The starting design is an 83-residue minibinder that lays a helix and a strand against its target, large ribosomal subunit protein uL23.

Target sequence: MSIIIRPIVTEKVTKESEVLNRFGFVVDKKANKVQIKKAVEAAYGVTIVSVNTMNVRPDRSTKYTKSGLISGKTNAIKKAIVQVQEGETIDFYNNI

Starting design: SEREIIEEAAENVLFFILLIYDDDNWVLEDVIFEEDKEKGEVEIILYYRGRKTNRRAEAEVYLKKVGGEYKIEDQFLFPEEDN

Structure prediction before any mutation:
């Protein structure tokens, strides 16, 4: 299925994106950073230098231990922020 | 360093908080840092408060040493409404 579900294009995020060259996406909850990097690079023709992901609203009953064992429910939404290489950008408003 | 790792994690999480919540005066209120040097793992728990709304957010950041540097492996955000 698609790794990138949709970009996150709010006025707040768009302003931060222009300053920091960082862009947000809602992504498949099973996607890893490598998959996300490749998907964004393929979709927008840019070079991604880093990817950070966030699992939003996982089930609080999941225990976080030093073993790292975490179980999430299907309610969790995964979001990604990608850092685009200096000198490149993603423009969601122009055709390309 | 521990300080640099915490600052990077806190900045990263804050950007996600702003992505999800209304513009508020979000401040980092507390941090728990645990390192396992033998496994090359770090766990950071970050506690934020929105000073305008008095809302809370908790984030957990897991890092693993890759090529001599700690890289963020997984992140979890628990907003005040967990369901």
């Amino acid at each position: 299925m698609s790794i990138i579900i949709r970009p996150i294009v709010t006025e707040k995020v768009t302003k931060e994106s222009e300053v920091l060259n960082r862009f947000g996406f809602v992504v498949d909850k099973k996607a890893n950073k490598v998959q996300i990097k490749k998907a964004v690079e393929a979709a927008y023709g840019v070079t991604i230098v880093s990817v950070n992901t966030m699992n939003v609203r996982p089930d609080r009953s999941t225990k976080y231990t030093k073993s790292g064992l975490i179980s999430g429910k299907t309610n969790a939404i995964k979001k990604a922020i990608v850092q685009v290489q200096e000198g490149e950008t993603i423009d969601f408003y122009n055709n390309i | 360093s521990e300080r640099e790792i915490i600052e990077e994690a806190a900045e990263n999480v804050l950007f996600f908080i702003l992505l999800i919540y209304d513009d508020d005066n979000w401040v980092l209120e507390d941090v728990i840092f645990e390192e396992d040097k033998e496994k090359g793992e770090v766990e950071i728990i970050l506690y934020y408060r929105g000073r305008k709304t008095n809302r809370r957010a908790e984030a957990e950041v897991y890092l693993k040493k890759v090529g001599g540097e700690y890289k963020i492996e997984d992140q979890f955000l628990f907003p005040e409404e967990d369901n």

All structures and changes in binding described here come from computational prediction, and none is measured experimentally.

On the binder's first helix, F15, F16 and L19 cover a patch that includes target I8, V13, M54 and I81. The binder's fourth strand pairs with a target strand, with Q75 and L77 forming backbone hydrogen bonds along target N55 to R57. Binder E58 and E81 add salt bridges to target R60 and R57, respectively.

## Mutant 1

E73D and E81P together have a neutral predicted effect, so the starting design remains the current lead. Position 73, on the fourth strand, makes no lasting target contact with either acid. Proline in the C-terminal loop gives up the salt bridge to target R57, which suggests that this charge pair contributes little here.

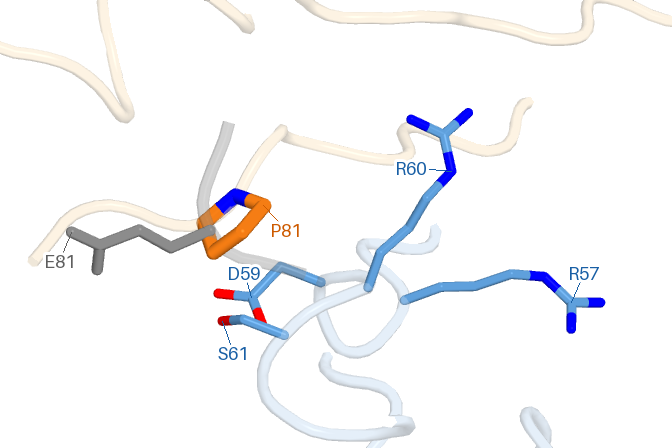
E81P is shown near target R57 and R60, with the old side chain in gray, the new one in orange and target residues in blue. Throughout, dashed lines are the polar contacts of just the one model drawn; the text follows the consensus of the predictions, so the two can differ.

## Mutant 2

With N12I, I20T, E73D and Q75M, the modelled interface improves, and this mutant becomes the current lead. On the binder helix, I12 still rests on target N52 but cannot hydrogen-bond to it, while T20 trades packing against target V56 for a hydrogen bond to K79. On the strand, binder M75 loses a hydrogen bond to the target T53 backbone, keeps the pairing with N55 and packs against N52 as well as M54. Binder D73 only grazes target K33. The binder also shifts, and its E11 gains a salt bridge to target R22. No single edit can take the credit.

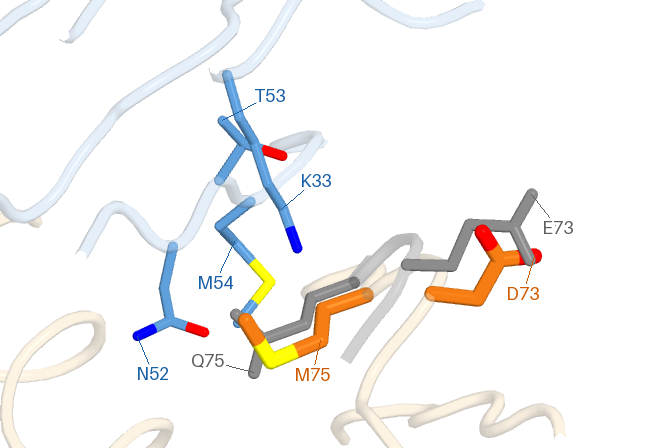
Q75M and E73D are shown with target K33, N52, T53 and M54.

## Mutant 3

The combination of E11Y, F15V, D22E and L77I is computed to be strongly unfavorable. The binder can no longer be placed reliably, so only the old contacts offer clues. In the current lead, binder E11 pairs with target R22, F15 lies against target E16, R22 and I81, and D22 hydrogen-bonds to target T10. Binder L77 packs against target M54 and V56. Removing a charge and a ring while reshaping the other side chains plausibly disturbs several anchors at once.

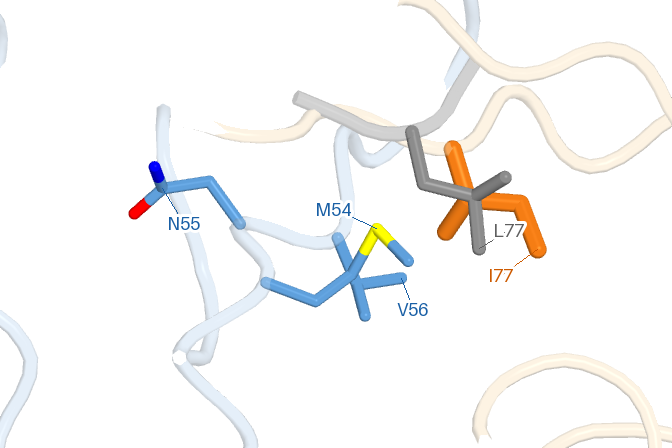
L77I is shown beside target M54, N55 and V56.

## Mutant 4

For F16G with E74 in place of D74 (D74E), the predicted effect is positive, and both edits enter the current lead. Binder F16 packs broadly over target N52 to M54 and K79 to I81, whereas glycine only brushes M54 and I81. The longer acid on the strand just reaches target T53. These contacts alone do not explain the gain. Removing the ring may let the binder settle differently, since its F15 now meets target F23, and its F76 and F78 meet target P58.

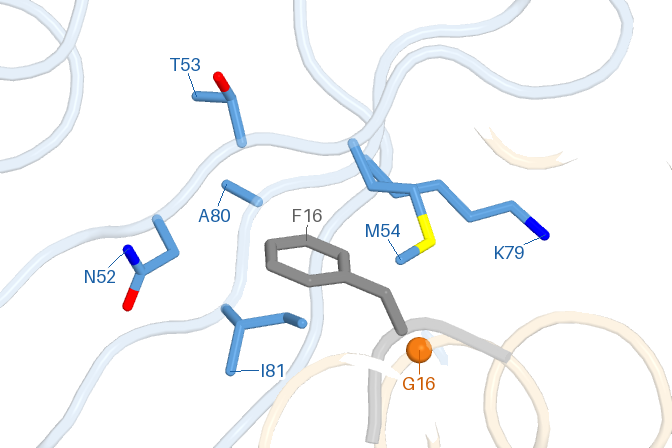
F16G is shown facing target N52 to M54 and K79 to I81.

## Mutant 5

I12V, L18I and K39E are together expected to help, and all three are carried into the current lead. On the helix, V12 preserves the packing with target N52, and I18 adds target V13 to the K12 and E16 that leucine reaches. Isoleucine's branching may fit this target helix better, although the edit is not isolated. Binder loop residue E39 makes only glancing contact with target K66.

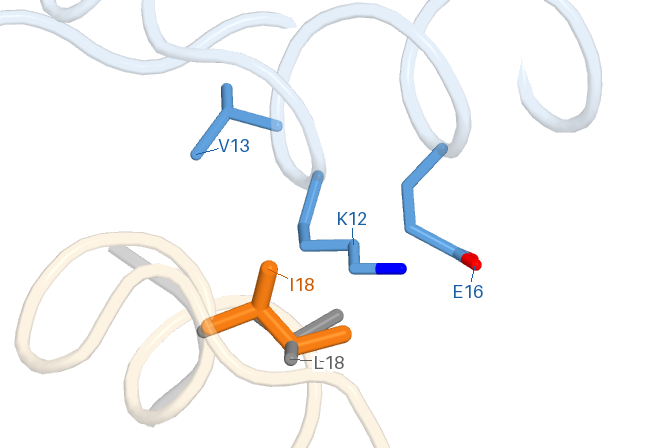
L18I is shown against target K12, V13 and E16.

## Mutant 6

With I18L, K52R and F76Y, the modelled interface deteriorates, and the edits are dropped. Binder L18 retains target E16 but loses K12 and V13. Binder Y76 stays on target N55 and P58 but leaves Y64 and L69, perhaps because its hydroxyl suits that nonpolar surface poorly. The loop edit K52R removes a close approach of like charges at target K12, but any benefit is outweighed.

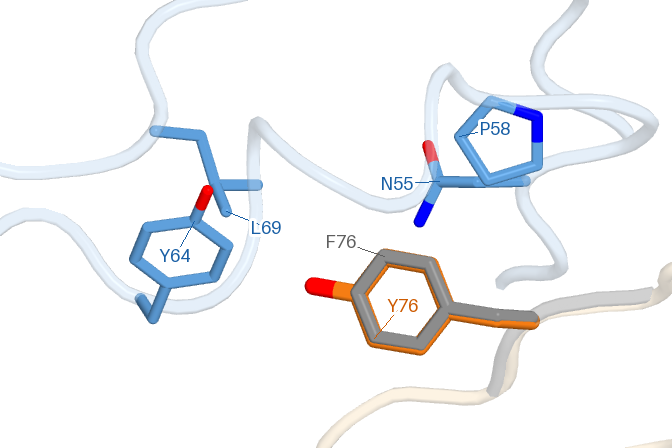
F76Y is shown among target N55, P58, Y64 and L69.

## Mutant 7

The predicted effect of V12I, E29T, A57V and F76Y is negative. Binder strand positions 29 and 57 have no stable target contact before or after, and I12 meets target N52 as valine does. The clearest change is at binder Y76, which keeps target N55 but loses P58, Y64 and L69, making tyrosine a likely contributor.

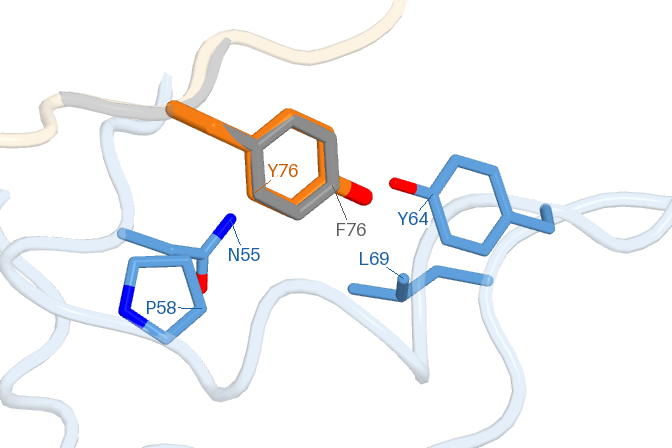
Target N55, P58, Y64 and L69 are drawn around F76Y.

## Mutant 8

I18L, Y21F and L63Y are computed to be unfavorable as a set. Neither helix position 21 nor strand position 63 of the binder engages the target steadily, though either could affect the binder's own fold. Leucine at 18 again loses target V13, and binder V12 comes away from target N52, consistent with a less well seated helix.

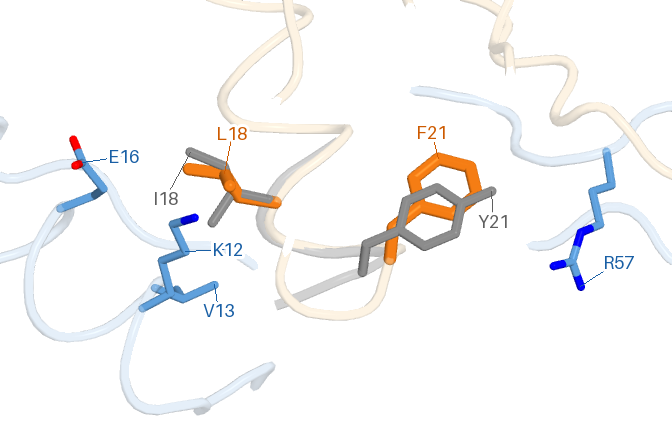
I18L and Y21F are shown with target K12, V13, E16 and R57.

## Mutant 9

S1G with E11S is expected to hurt. The binder's first residue has no regular target partner in either form. Serine at helix position 11 still hydrogen-bonds to target R22, but the salt bridge is gone, suggesting that this arginine prefers a charged partner. Binder D22 also loses its hydrogen bonds to the backbone of target E11 and K12.

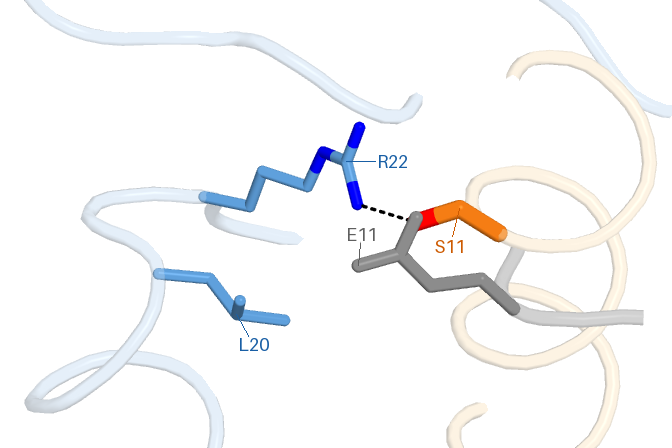
E11S is shown near target L20 and R22.

## Mutant 10

Combining I18L, L63Y and F76Y has a negative predicted effect. Binder position 63 again makes no lasting target contact, while L18 loses target V13 and Y76 loses target Y64 and L69. Binder D22 also lets go of target T10. Reduced nonpolar packing on both the helix and the strand is a plausible cause, but the contributions cannot be separated.

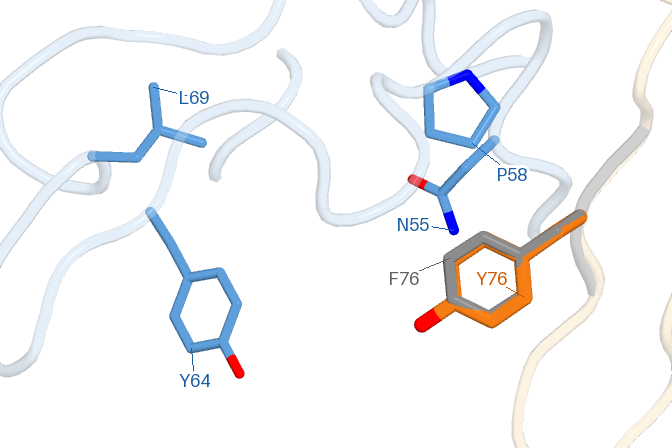
F76Y is drawn with target N55, P58, Y64 and L69.

## Mutant 11

With G16Y, E74L, M75Q and E81W, the modelled interface deteriorates sharply, and no dependable arrangement of the complex emerges. In the current lead, binder E74 hydrogen-bonds to target T53 and N55, which a leucine side chain cannot do. M75Q puts a more polar group beside target M54, and E81W removes the acid facing target R57. Tyrosine at binder position 16 may crowd target M54 and I81, although earlier designs accommodate phenylalanine there, so bulk alone is an incomplete explanation.

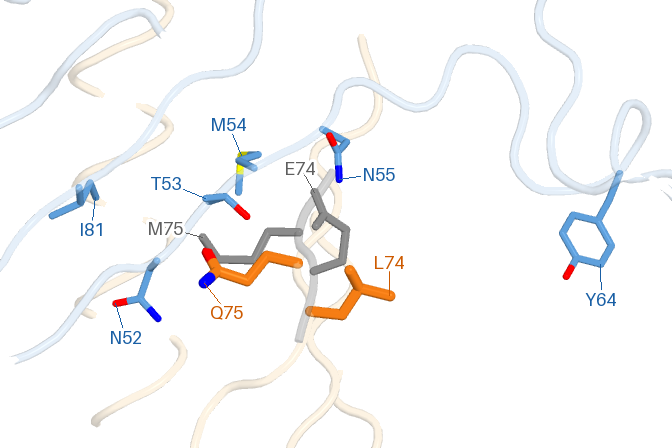
M75Q and E74L are shown with target N52 to N55, Y64 and I81.

## Mutant 12

S1G and V12I leave the modelled interface essentially unchanged, and the current lead is kept. Both valine and isoleucine pack against target N52, and the binder's N-terminus remains uninvolved. The tolerance of S1G here points to E11S as the harmful edit in mutant 9. Binder D22 loses its hydrogen bond to the target E11 backbone, so that bond alone appears dispensable.

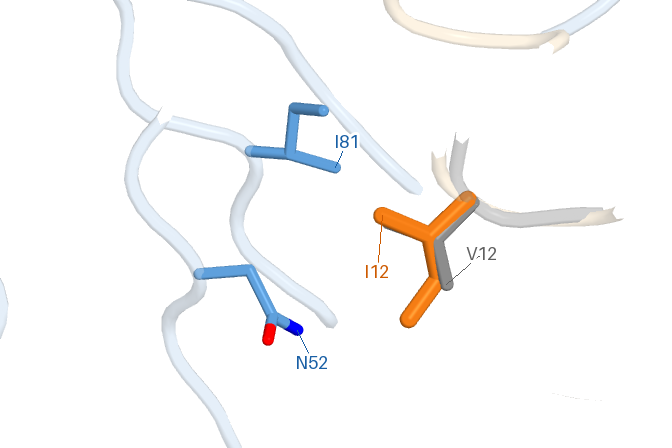
V12I is shown beside target N52 and I81.

## Mutant 13

The set V12I, I18L and E81P is computed to be unfavorable. Binder I12 keeps its contact with target N52, and P81 exchanges the salt bridge to target R57 for packing against R60. Binder L18 once more fails to reach target V13. Because V12I and E81P each appear in a neutral mutant, I18L is the likeliest cause, though the neutral result for E81P comes from a different background.

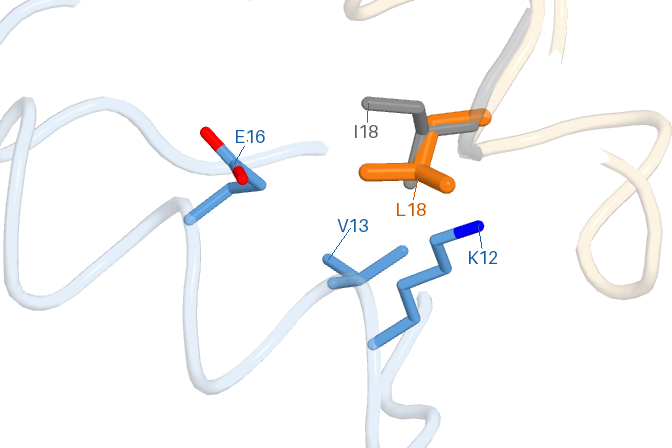
I18L is shown facing target K12, V13 and E16.

## Mutant 14

F15V, D73E and L77E are expected to hurt severely, leaving the binder's placement uncertain. In the current lead, binder F15 spans target E16, L20, R22, F23 and I81, a surface that valine is probably too small to cover. L77E puts a charge where leucine meets nonpolar target M54 and V56, and D73E lengthens an acid that hydrogen-bonds to target Y64. Mutant 3 also alters binder positions 15 and 77 together, so their effects remain entangled.

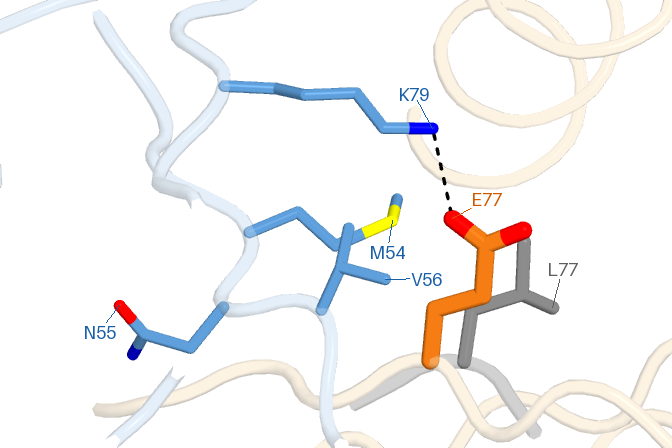
L77E is shown with target M54, N55, V56 and K79.

## Mutant 15

For I18L, N54G, K64V and F76Y, the predicted effect is negative. Binder positions 54 and 64, on the third strand, form no persistent target contacts. Here L18 retains target K12, V13 and E16, so loss of V13 cannot explain every setback involving I18L. Binder Y76 gains target I70 but again loses Y64 and L69, which may be the greater cost.

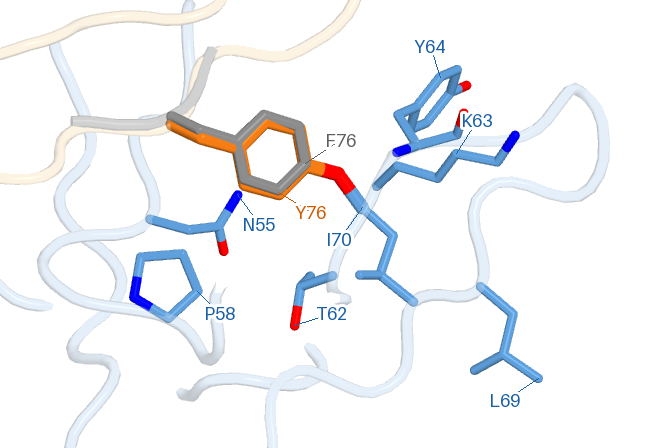
F76Y is shown near target N55, P58, Y64, L69 and I70.

## Mutant 16

Under F76S and F78L, the modelled interface deteriorates. Serine at binder position 76 only skims target N55 and R57, giving up P58, Y64 and L69. Further along the strand, L78 meets target R57 in place of P58 and R60. The smaller side chains probably cover this target loop less well than the two rings do.

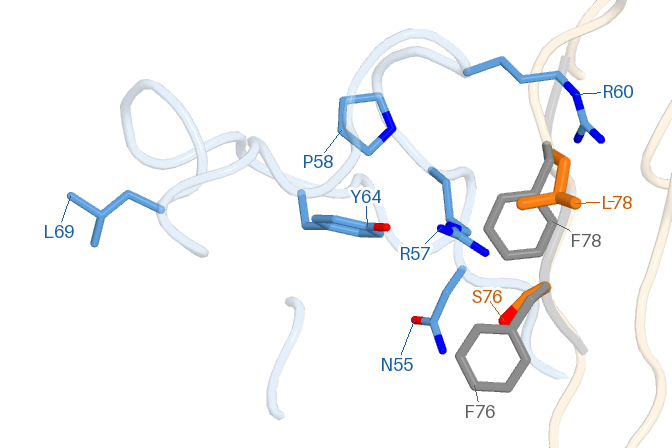
F76S and F78L are shown with target N55, R57, P58, R60, Y64 and L69.

## Final design and target preferences

The best design is mutant 5, whose modelled interface is confidently placed and far better than that of the starting design. Its net edits are N12V, F16G, L18I, I20T, K39E, E73D, D74E and Q75M.

Final design: SEREIIEEAAEVVLFGIILTYDDDNWVLEDVIFEEDKEEGEVEIILYYRGRKTNRRAEAEVYLKKVGGEYKIDEMFLFPEEDN

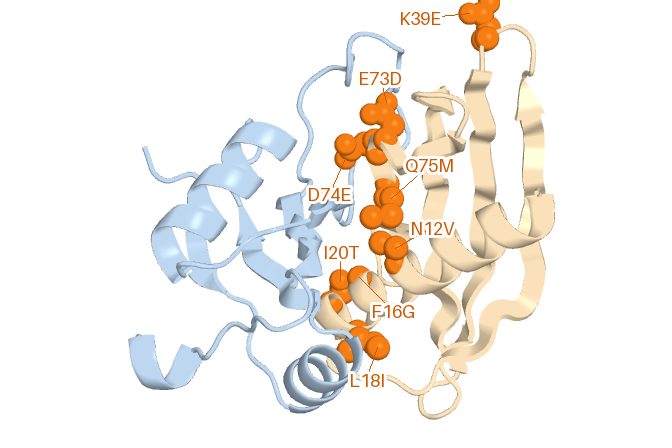
The final complex is shown with the target in pale blue, the binder in pale orange and side chains that differ from the start as orange spheres.

The predictions favor a binder strand that pairs with the backbone of target T53, N55 and R57 and presents nonpolar side chains on both faces. Binder M75 and L77 cover target M54 and V56, while F76 and F78 lie on the target loop around P58, with F76 extending to target Y64 and L69. Binder D73 and E74 supply hydrogen bonds beside this packing.

On the binder helix, the predictions favor a large aromatic residue at 15, isoleucine at 18 against the target helix, and an acid at 11 opposite target R22. Valine and isoleucine serve about equally at binder position 12. Binder G16 and T20 belong to favorable combinations, but neither is tested alone. Binder L19, never edited, packs against target I8, V13, G24 and I81, and loop residue D22 hydrogen-bonds around target T10 to K12.

The predictions argue against replacing binder F76 with tyrosine or serine, returning position 18 to leucine, or removing the charge at 11. The largest predicted losses come from combinations that shrink binder F15 while altering L77, or that add bulk at 16 while replacing E74 and M75. Since these edits occur in groups, the preference at any single position remains an inference.